# Side-chain replacements in a minibinder against separin

The target is the peptidase C50 domain of separin from *Emericella nidulans*.

Target sequence: RRNGTYILNPTGDLKTTQETFEKDLSSLKGWTGMVNRQPTEDEFKDSLQSKSLFLYFGHGSGAQYIRGRTVKRLDRCAVAFLMGCSSGTLTEAGEY

Starting binder sequence: GMSPREIAEEGARRFRARGFEVTVEQVGEDSFLVRVRVSEDDPNALKALMDPEVLDFLQEMLQ

Every structure and binding outcome described here is a computed prediction, not a measurement.

## L62A

Leu62, in the binder's third helix, rests against target Arg2, Asn3, Gly30, Trp31 and Leu53. Computed against the starting design, L62A is positive for binding, and the mutant becomes the working design.

Alanine retains target Asn3, Trp31 and Leu53, and its backbone hydrogen-bonds to target Ser52. A methyl group probably lets the helix end settle where leucine is too bulky.

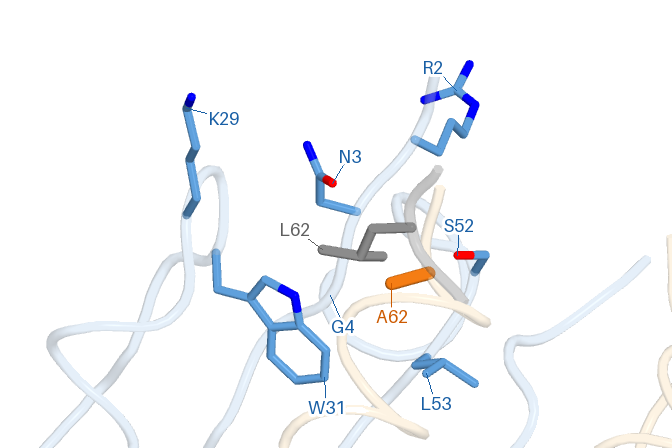
L62A beside target Arg2, Asn3, Trp31, Ser52 and Leu53, with the old side chain gray, the new one orange and target residues blue. Throughout, dashed lines are the polar contacts of just the one model drawn; the text follows the consensus of the predictions, so the two can differ.

## F57E

Binder Phe57, also in the third helix, only grazes target Phe81. Against the working design, F57E is predicted to give a poorer binder and is dropped.

Glutamate finds no lasting partner on the target. The ring may support the binder's own hydrophobic packing, a role that a charged group would fill badly.

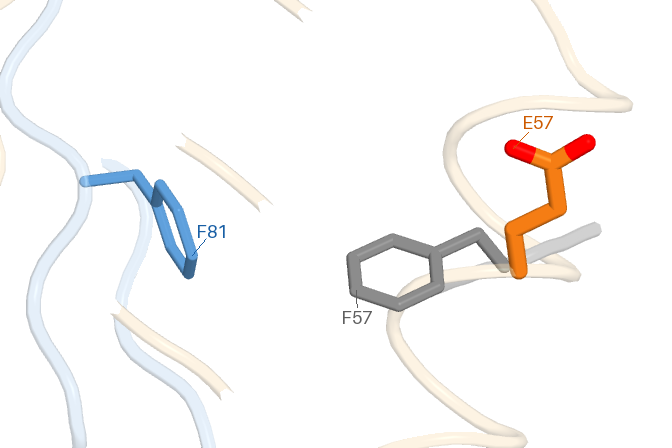
F57E near target Phe81.

## R35H

Arg35, on the binder's second strand, lies against target Ser61 and Leu82. The R35H mutant behaves in the model as an improved binder and becomes the working design.

Histidine touches the same residues more lightly, while binder Leu58 gains target Leu53. A shorter, largely neutral side chain may be easier to accommodate beside hydrophobic target Leu82, although the contacts give no clear explanation.

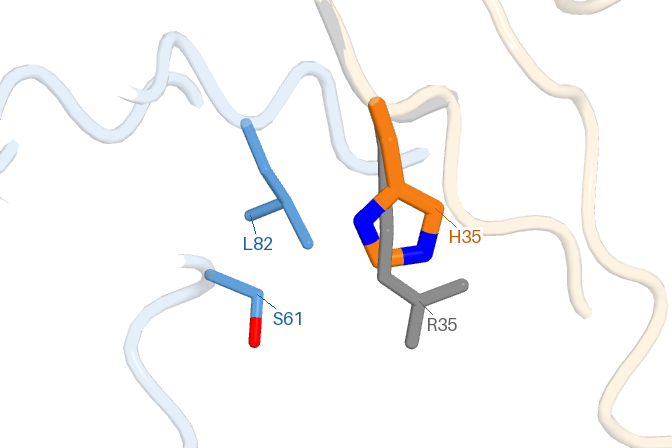
R35H beside target Ser61 and Leu82.

## L33F

Leu33, on the same binder strand, contacts target Leu82. L33F is likely a wash for predicted binding, so leucine stays.

The ring adds target Leu48, Val71 and Ala80, but contacts lapse elsewhere, including binder Val38 with target Met83. The gains and losses may cancel.

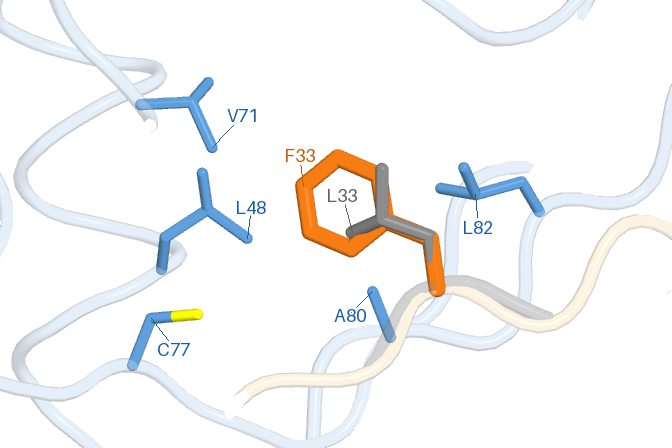
L33F among target Leu48, Val71, Ala80 and Leu82.

## M2L+H35R+A62L

Binder Met2, in the opening loop, has no persistent target contact. Binder His35 brushes target Ser61 and Leu82, while Ala62 sits against target Asn3, Trp31 and Leu53 and now shares a backbone hydrogen bond with that asparagine. The computed effect of the combination is negative for binding, and it is set aside.

Leu2 skims target Arg2, and Arg35 and Leu62 recover their original contacts. Undoing two favorable replacements probably explains the decline; the effect of M2L cannot be separated.

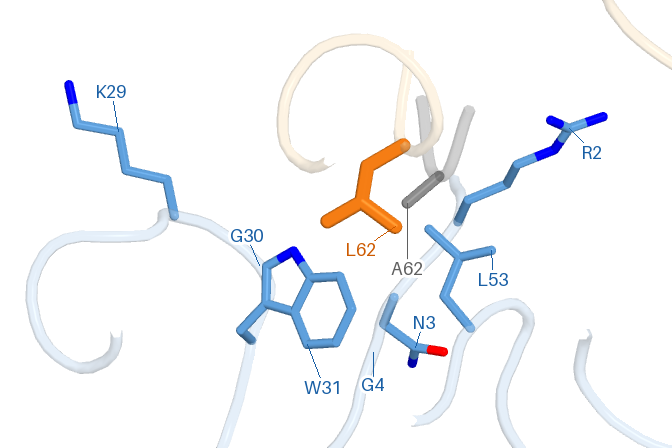
A62L beside target Arg2, Asn3, Gly30, Trp31 and Leu53.

## L58V

Leu58, in the binder's third helix, fits against target Trp31, Leu53, Leu55 and Phe81. L58V is predicted to leave binding about unchanged and is not adopted.

Valine keeps only target Trp31 and Leu55. The binder shifts, and its Glu25 forms a salt bridge with target Lys72, so repositioning may compensate for the smaller side chain.

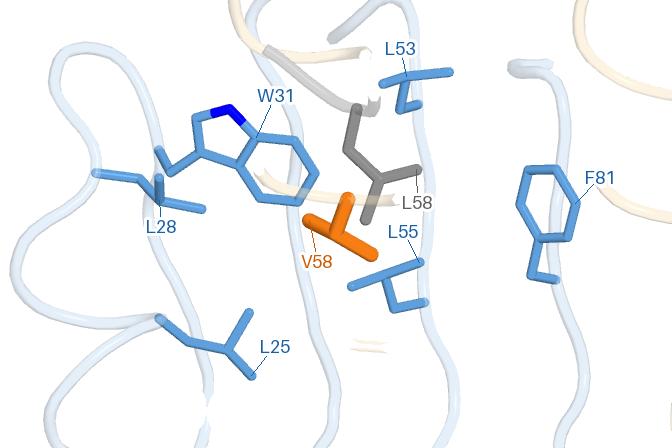
L58V among target Trp31, Leu53, Leu55 and Phe81.

## R37Q

Arg37, on the binder's second strand, makes marginal contact with target Gly84. The R37Q mutant is modelled as equivalent to the working design, which keeps arginine.

Glutamine has the same faint contact, suggesting that the positive charge contributes little here.

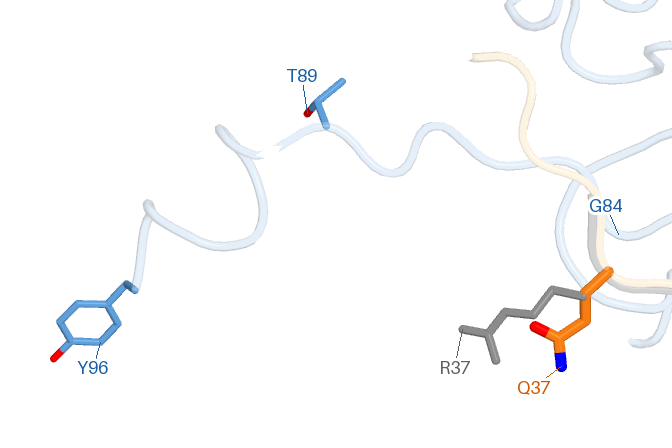
R37Q near target Gly84, Thr89 and Tyr96.

## R37Y

Tyrosine next replaces the same binder arginine beside target Gly84. The prediction makes R37Y a likely wash, and it is not retained.

The ring also just brushes target Gly84 and apparently finds no pocket to fill.

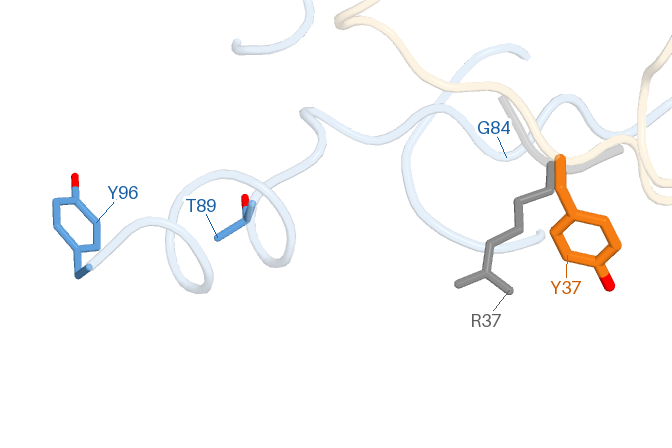
R37Y near target Gly84, Thr89 and Tyr96.

## Q63W

Gln63, the binder's C-terminal residue, lightly touches target Arg2. Computed against the working design, Q63W is negative for binding and is discarded.

Tryptophan engages that arginine no more closely, while distant binder Val38 loses its contact with target Cys85 and its backbone bond to target Ser86. The bulky terminus may disturb the binder's seating without burying itself.

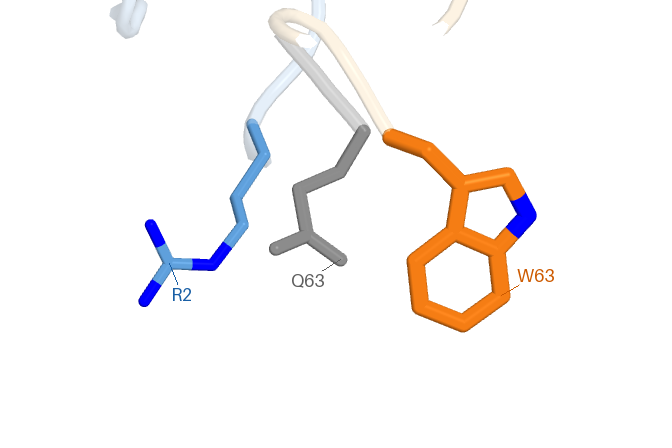
Q63W beside target Arg2.

## L55H

Binder Leu55, in the third helix, leans on target Asp24. L55H is predicted to leave a poorer binder, so leucine remains.

Histidine hydrogen-bonds to target Ser27 and the Asp24 backbone, and touches target Leu28. However, binder Met50 loses target Phe57, and binder Leu58 loses target Trp31 and Leu53. The new polar bonds seem not to repay the disturbed hydrophobic packing.

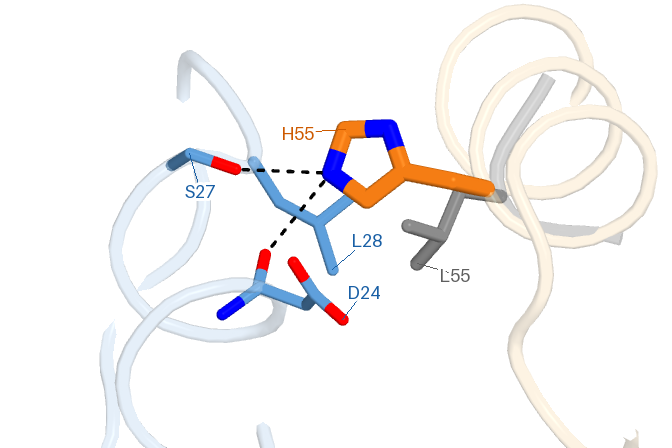
L55H beside target Asp24, Ser27 and Leu28.

## D41M+L49Y+A62F

Binder loop residue Asp41 touches target Ser87 and hydrogen-bonds to the target's Gly88 backbone. Leu49, in the binder's second helix, meets target Phe21 and Met83, and Ala62 adjoins target Asn3, Trp31 and Leu53. The mutant is modelled as a severely compromised binder and is rejected.

The binder changes position. Met41 makes no stable contact, Tyr49 trades target Met83 for Thr17 and Cys85, and Phe62 meets target Leu28 and Trp31 but loses Asn3. Crowding and lost hydrogen bonds are plausible causes, though no single replacement can be blamed.

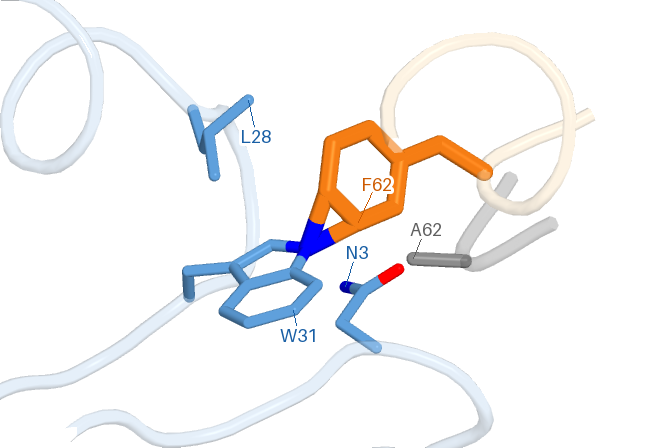
A62F near target Asn3, Leu28 and Trp31, with the old binder laid onto the new pose.

## R37S

Serine shortens binder Arg37, the strand residue that grazes target Gly84. R37S is expected to make little difference to binding and is not carried forward.

Serine lightly touches target Gly84, Ser87 and Gly88, again suggesting a tolerant position. Binder Val38 loses the same contacts as in Q63W, so those losses alone cannot explain that mutant's decline.

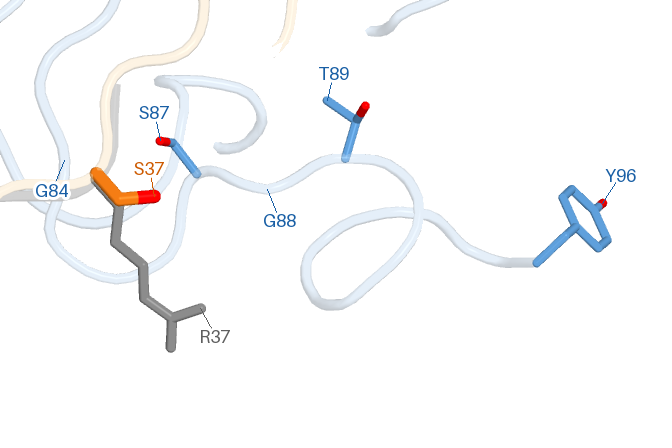
R37S near target Gly84, Ser87 and Gly88.

## G11A+H35R+Q59D

Gly11, in the binder's first helix, skims target Phe81, as His35 does target Ser61 and Leu82. Gln59, in the third helix, contacts target Leu28 and hydrogen-bonds to the target's Lys29 backbone. The computed result is negative for binding, and the working design stands.

Ala11 meets target Phe81, and Arg35 meets target Leu82. Asp59 exchanges the backbone contact for a salt bridge with target Arg2 and a hydrogen bond to target Trp31. These attractive additions may be outweighed by the return of Arg35, already disfavored on its own.

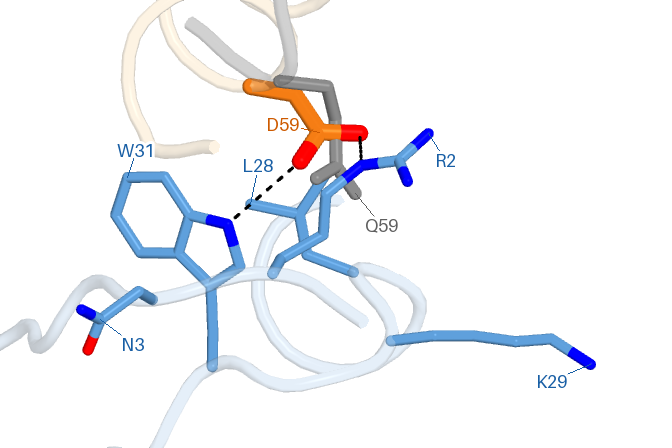
Q59D among target Arg2, Leu28, Lys29 and Trp31.

## G1P+P4D+A17E

The binder's terminal Gly1 and first-helix Ala17 have no lasting target contacts, while Pro4, early in that helix, brushes target Val79. Together the replacements are predicted to give a slightly better binder, which becomes the working design.

Asp4 sits more firmly against target Val79; Pro1 and Glu17 stay off the interface. The contacts explain little, and the small gain might reflect altered surface charge or helix stability.

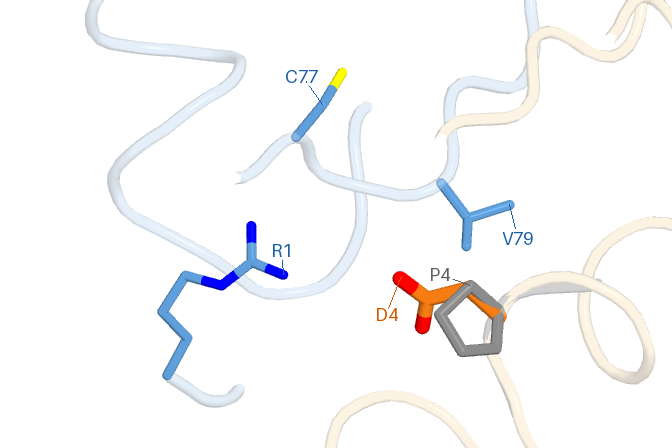
P4D near target Arg1, Cys77 and Val79.

## L33I+E40D+Q59D

Binder loop residue Glu40 contacts target Leu14, Thr16, Thr17 and Ser86. It hydrogen-bonds to both threonine backbones and the Thr17 side chain, and its own backbone pairs with that of Ser86. Binder Leu33 touches target Leu82, and Gln59 engages target Leu28 and Lys29. The mutant behaves in the model as a greatly weakened binder and is dropped.

Ile33 adds target Ala80 and Asp59 bonds to target Trp31, but Asp40 merely grazes target Cys85. Aspartate keeps the charge yet is one methylene shorter, and probably cannot reach the threonines. The accompanying replacements may also contribute.

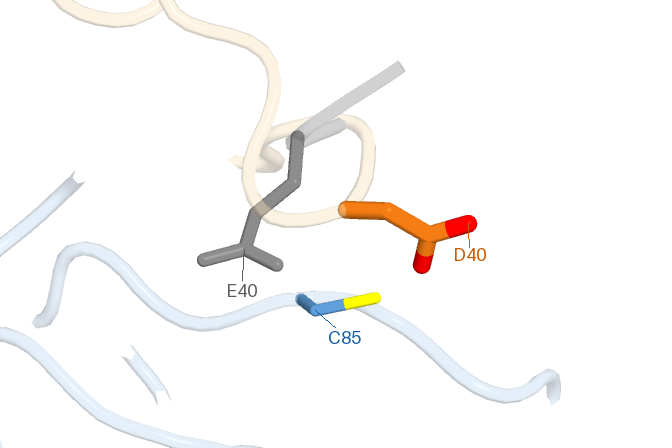
E40D near target Cys85, with the old binder laid onto the new pose.

## R37I+E40L+A62N

Binder Arg37 grazes target Gly84, Glu40 bonds to target Thr16, Thr17 and Ser86, and Ala62 nestles against target Asn3, Trp31 and Leu53. The combination is a likely setback for predicted binding and is not kept.

Ile37 touches target Ser86. Leu40 meets target Leu14, Gly58 and Gly84, and bonds to target Thr17 only through its backbone. Asn62 bonds to the backbones of target Gly4 and Gly30 but gives up Leu53. Both the missing carboxylate and the larger residue at 62 could be responsible.

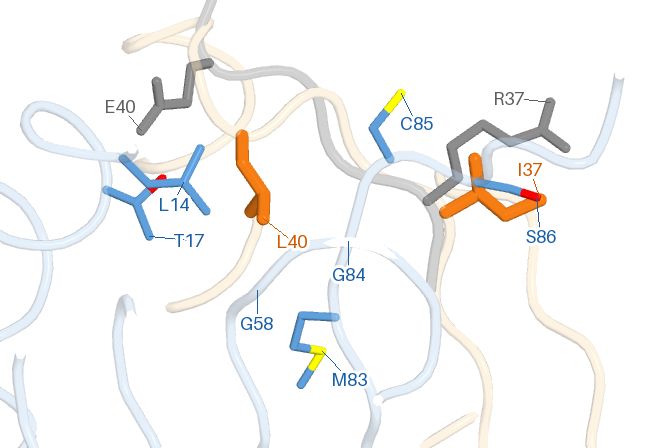
R37I+E40L among target Leu14, Thr17, Gly58, Gly84 and Ser86.

## D4Q+L55Y+A62Y

Binder Asp4 rests on target Val79, binder Leu55 on target Asp24, and binder Ala62 on target Asn3, Trp31 and Leu53. Computed against the working design, this mutant is strongly negative for binding and is discarded.

Gln4 bonds to the target's Cys77 backbone, Tyr55 moves to target Leu28, and Tyr62 relocates to target Arg1, Arg2 and Ser52. Binder Phe32 loses its backbone bond to target Ala80. The two large rings may displace the third helix, though their effects are not isolated.

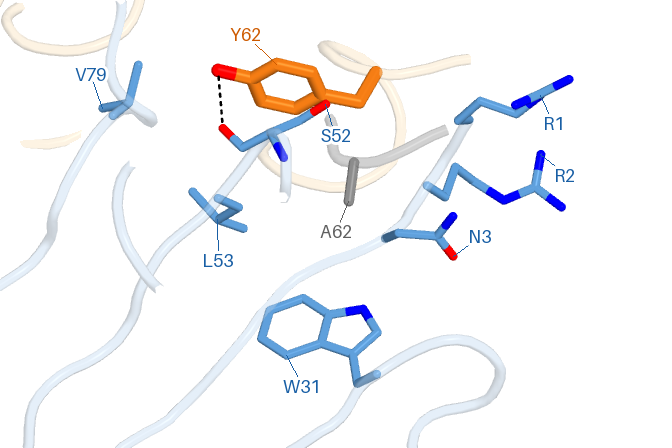
A62Y among target Arg1, Arg2, Asn3, Trp31 and Ser52.

## H35R+M50A+A62L

Binder Met50, in the loop after the second helix, lies against target Phe21 and Phe57. His35 brushes target Ser61 and Leu82, and Ala62 contacts target Asn3, Trp31 and Leu53. The replacements are predicted to leave a poorer binder, and the working design is retained.

Ala50 reaches only target Phe21, while Arg35 and Leu62 resume their starting contacts. Lost packing against the aromatic pair may matter, but the two reversions could account for the result by themselves.

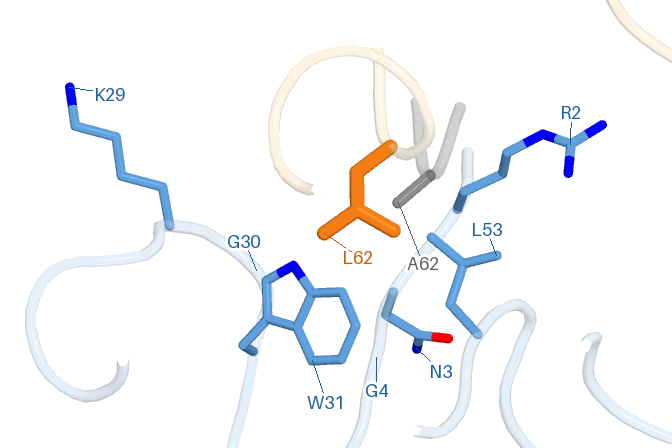
A62L near target Arg2, Asn3, Gly30, Trp31 and Leu53.

## H35R+V38A+E40P

Val38, on the binder's second strand, contacts target Met83 and Cys85 and pairs with the backbones of target Gly84 and Ser86. Binder Glu40 holds target Thr16, Thr17 and Ser86, and His35 skims target Ser61 and Leu82. The mutant is modelled as a badly compromised binder and is rejected.

Ala38 pairs with target Gly94 instead, Pro40 only rests on target Ser86, and Arg35 touches target Leu82 and Tyr96. Proline has neither a carboxylate nor a backbone NH, so it may combine with the smaller Ala38 to unfasten this end of the strand.

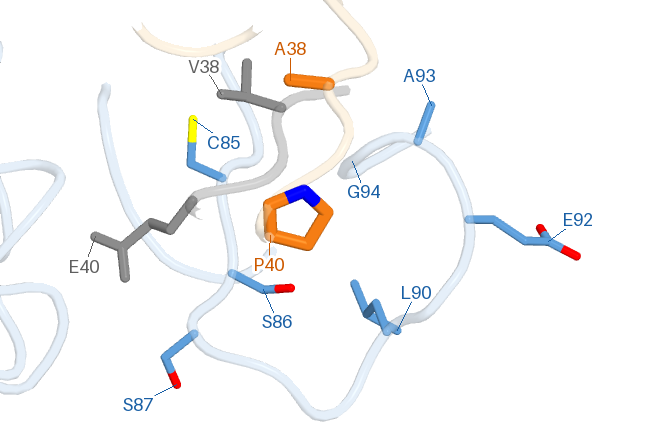
V38A+E40P near target Cys85, Ser86 and Gly94.

## The final design

The best design is G1P+P4D+A17E+R35H+L62A. It is predicted to bind far better than the starting design, and its interface is modelled with confidence.

Final binder sequence: PMSDREIAEEGARRFRERGFEVTVEQVGEDSFLVHVRVSEDDPNALKALMDPEVLDFLQEMAQ

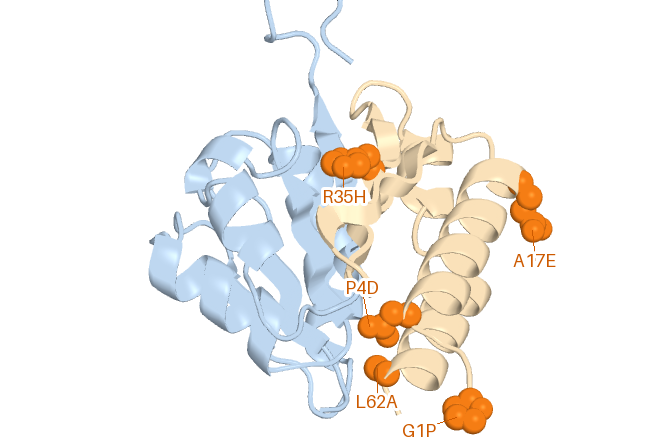
The final complex, with the target pale blue, the binder pale orange and side chains that differ from the start as orange spheres.

## What the target wants from a binder

The predictions favor a paired strand with well-fitted side chains around it. Binder Phe32, Val34, Val36 and Val38 form backbone hydrogen bonds along target Ala80 to Ser86. Just beyond them, binder position 40 appears to need glutamate's reach and carboxylate to engage target Thr16 and Thr17. Every mutant lacking it fares worse, though each carries other replacements.

Hydrophobic binder residues supply much of the remaining modelled interface. Phe15 covers target Phe81 and Met83; Leu46, Leu49 and Met50 surround target Phe21; and Leu58 meets target Leu53, Leu55 and Phe81. Binder Asp41 and Gln59 add hydrogen bonds to the target backbone.

The clearest predicted gains come from smaller side chains: alanine over leucine at binder position 62, and histidine over arginine at 35. Position 37 accepts glutamine, tyrosine or serine, 33 accepts phenylalanine and 58 accepts valine, all without benefit. The predictions disfavor bulk at binder positions 62 and 63, histidine at 55 and glutamate at 57. They favor preserving the strand pairing and hydrophobic fit over adding local contacts that disturb them.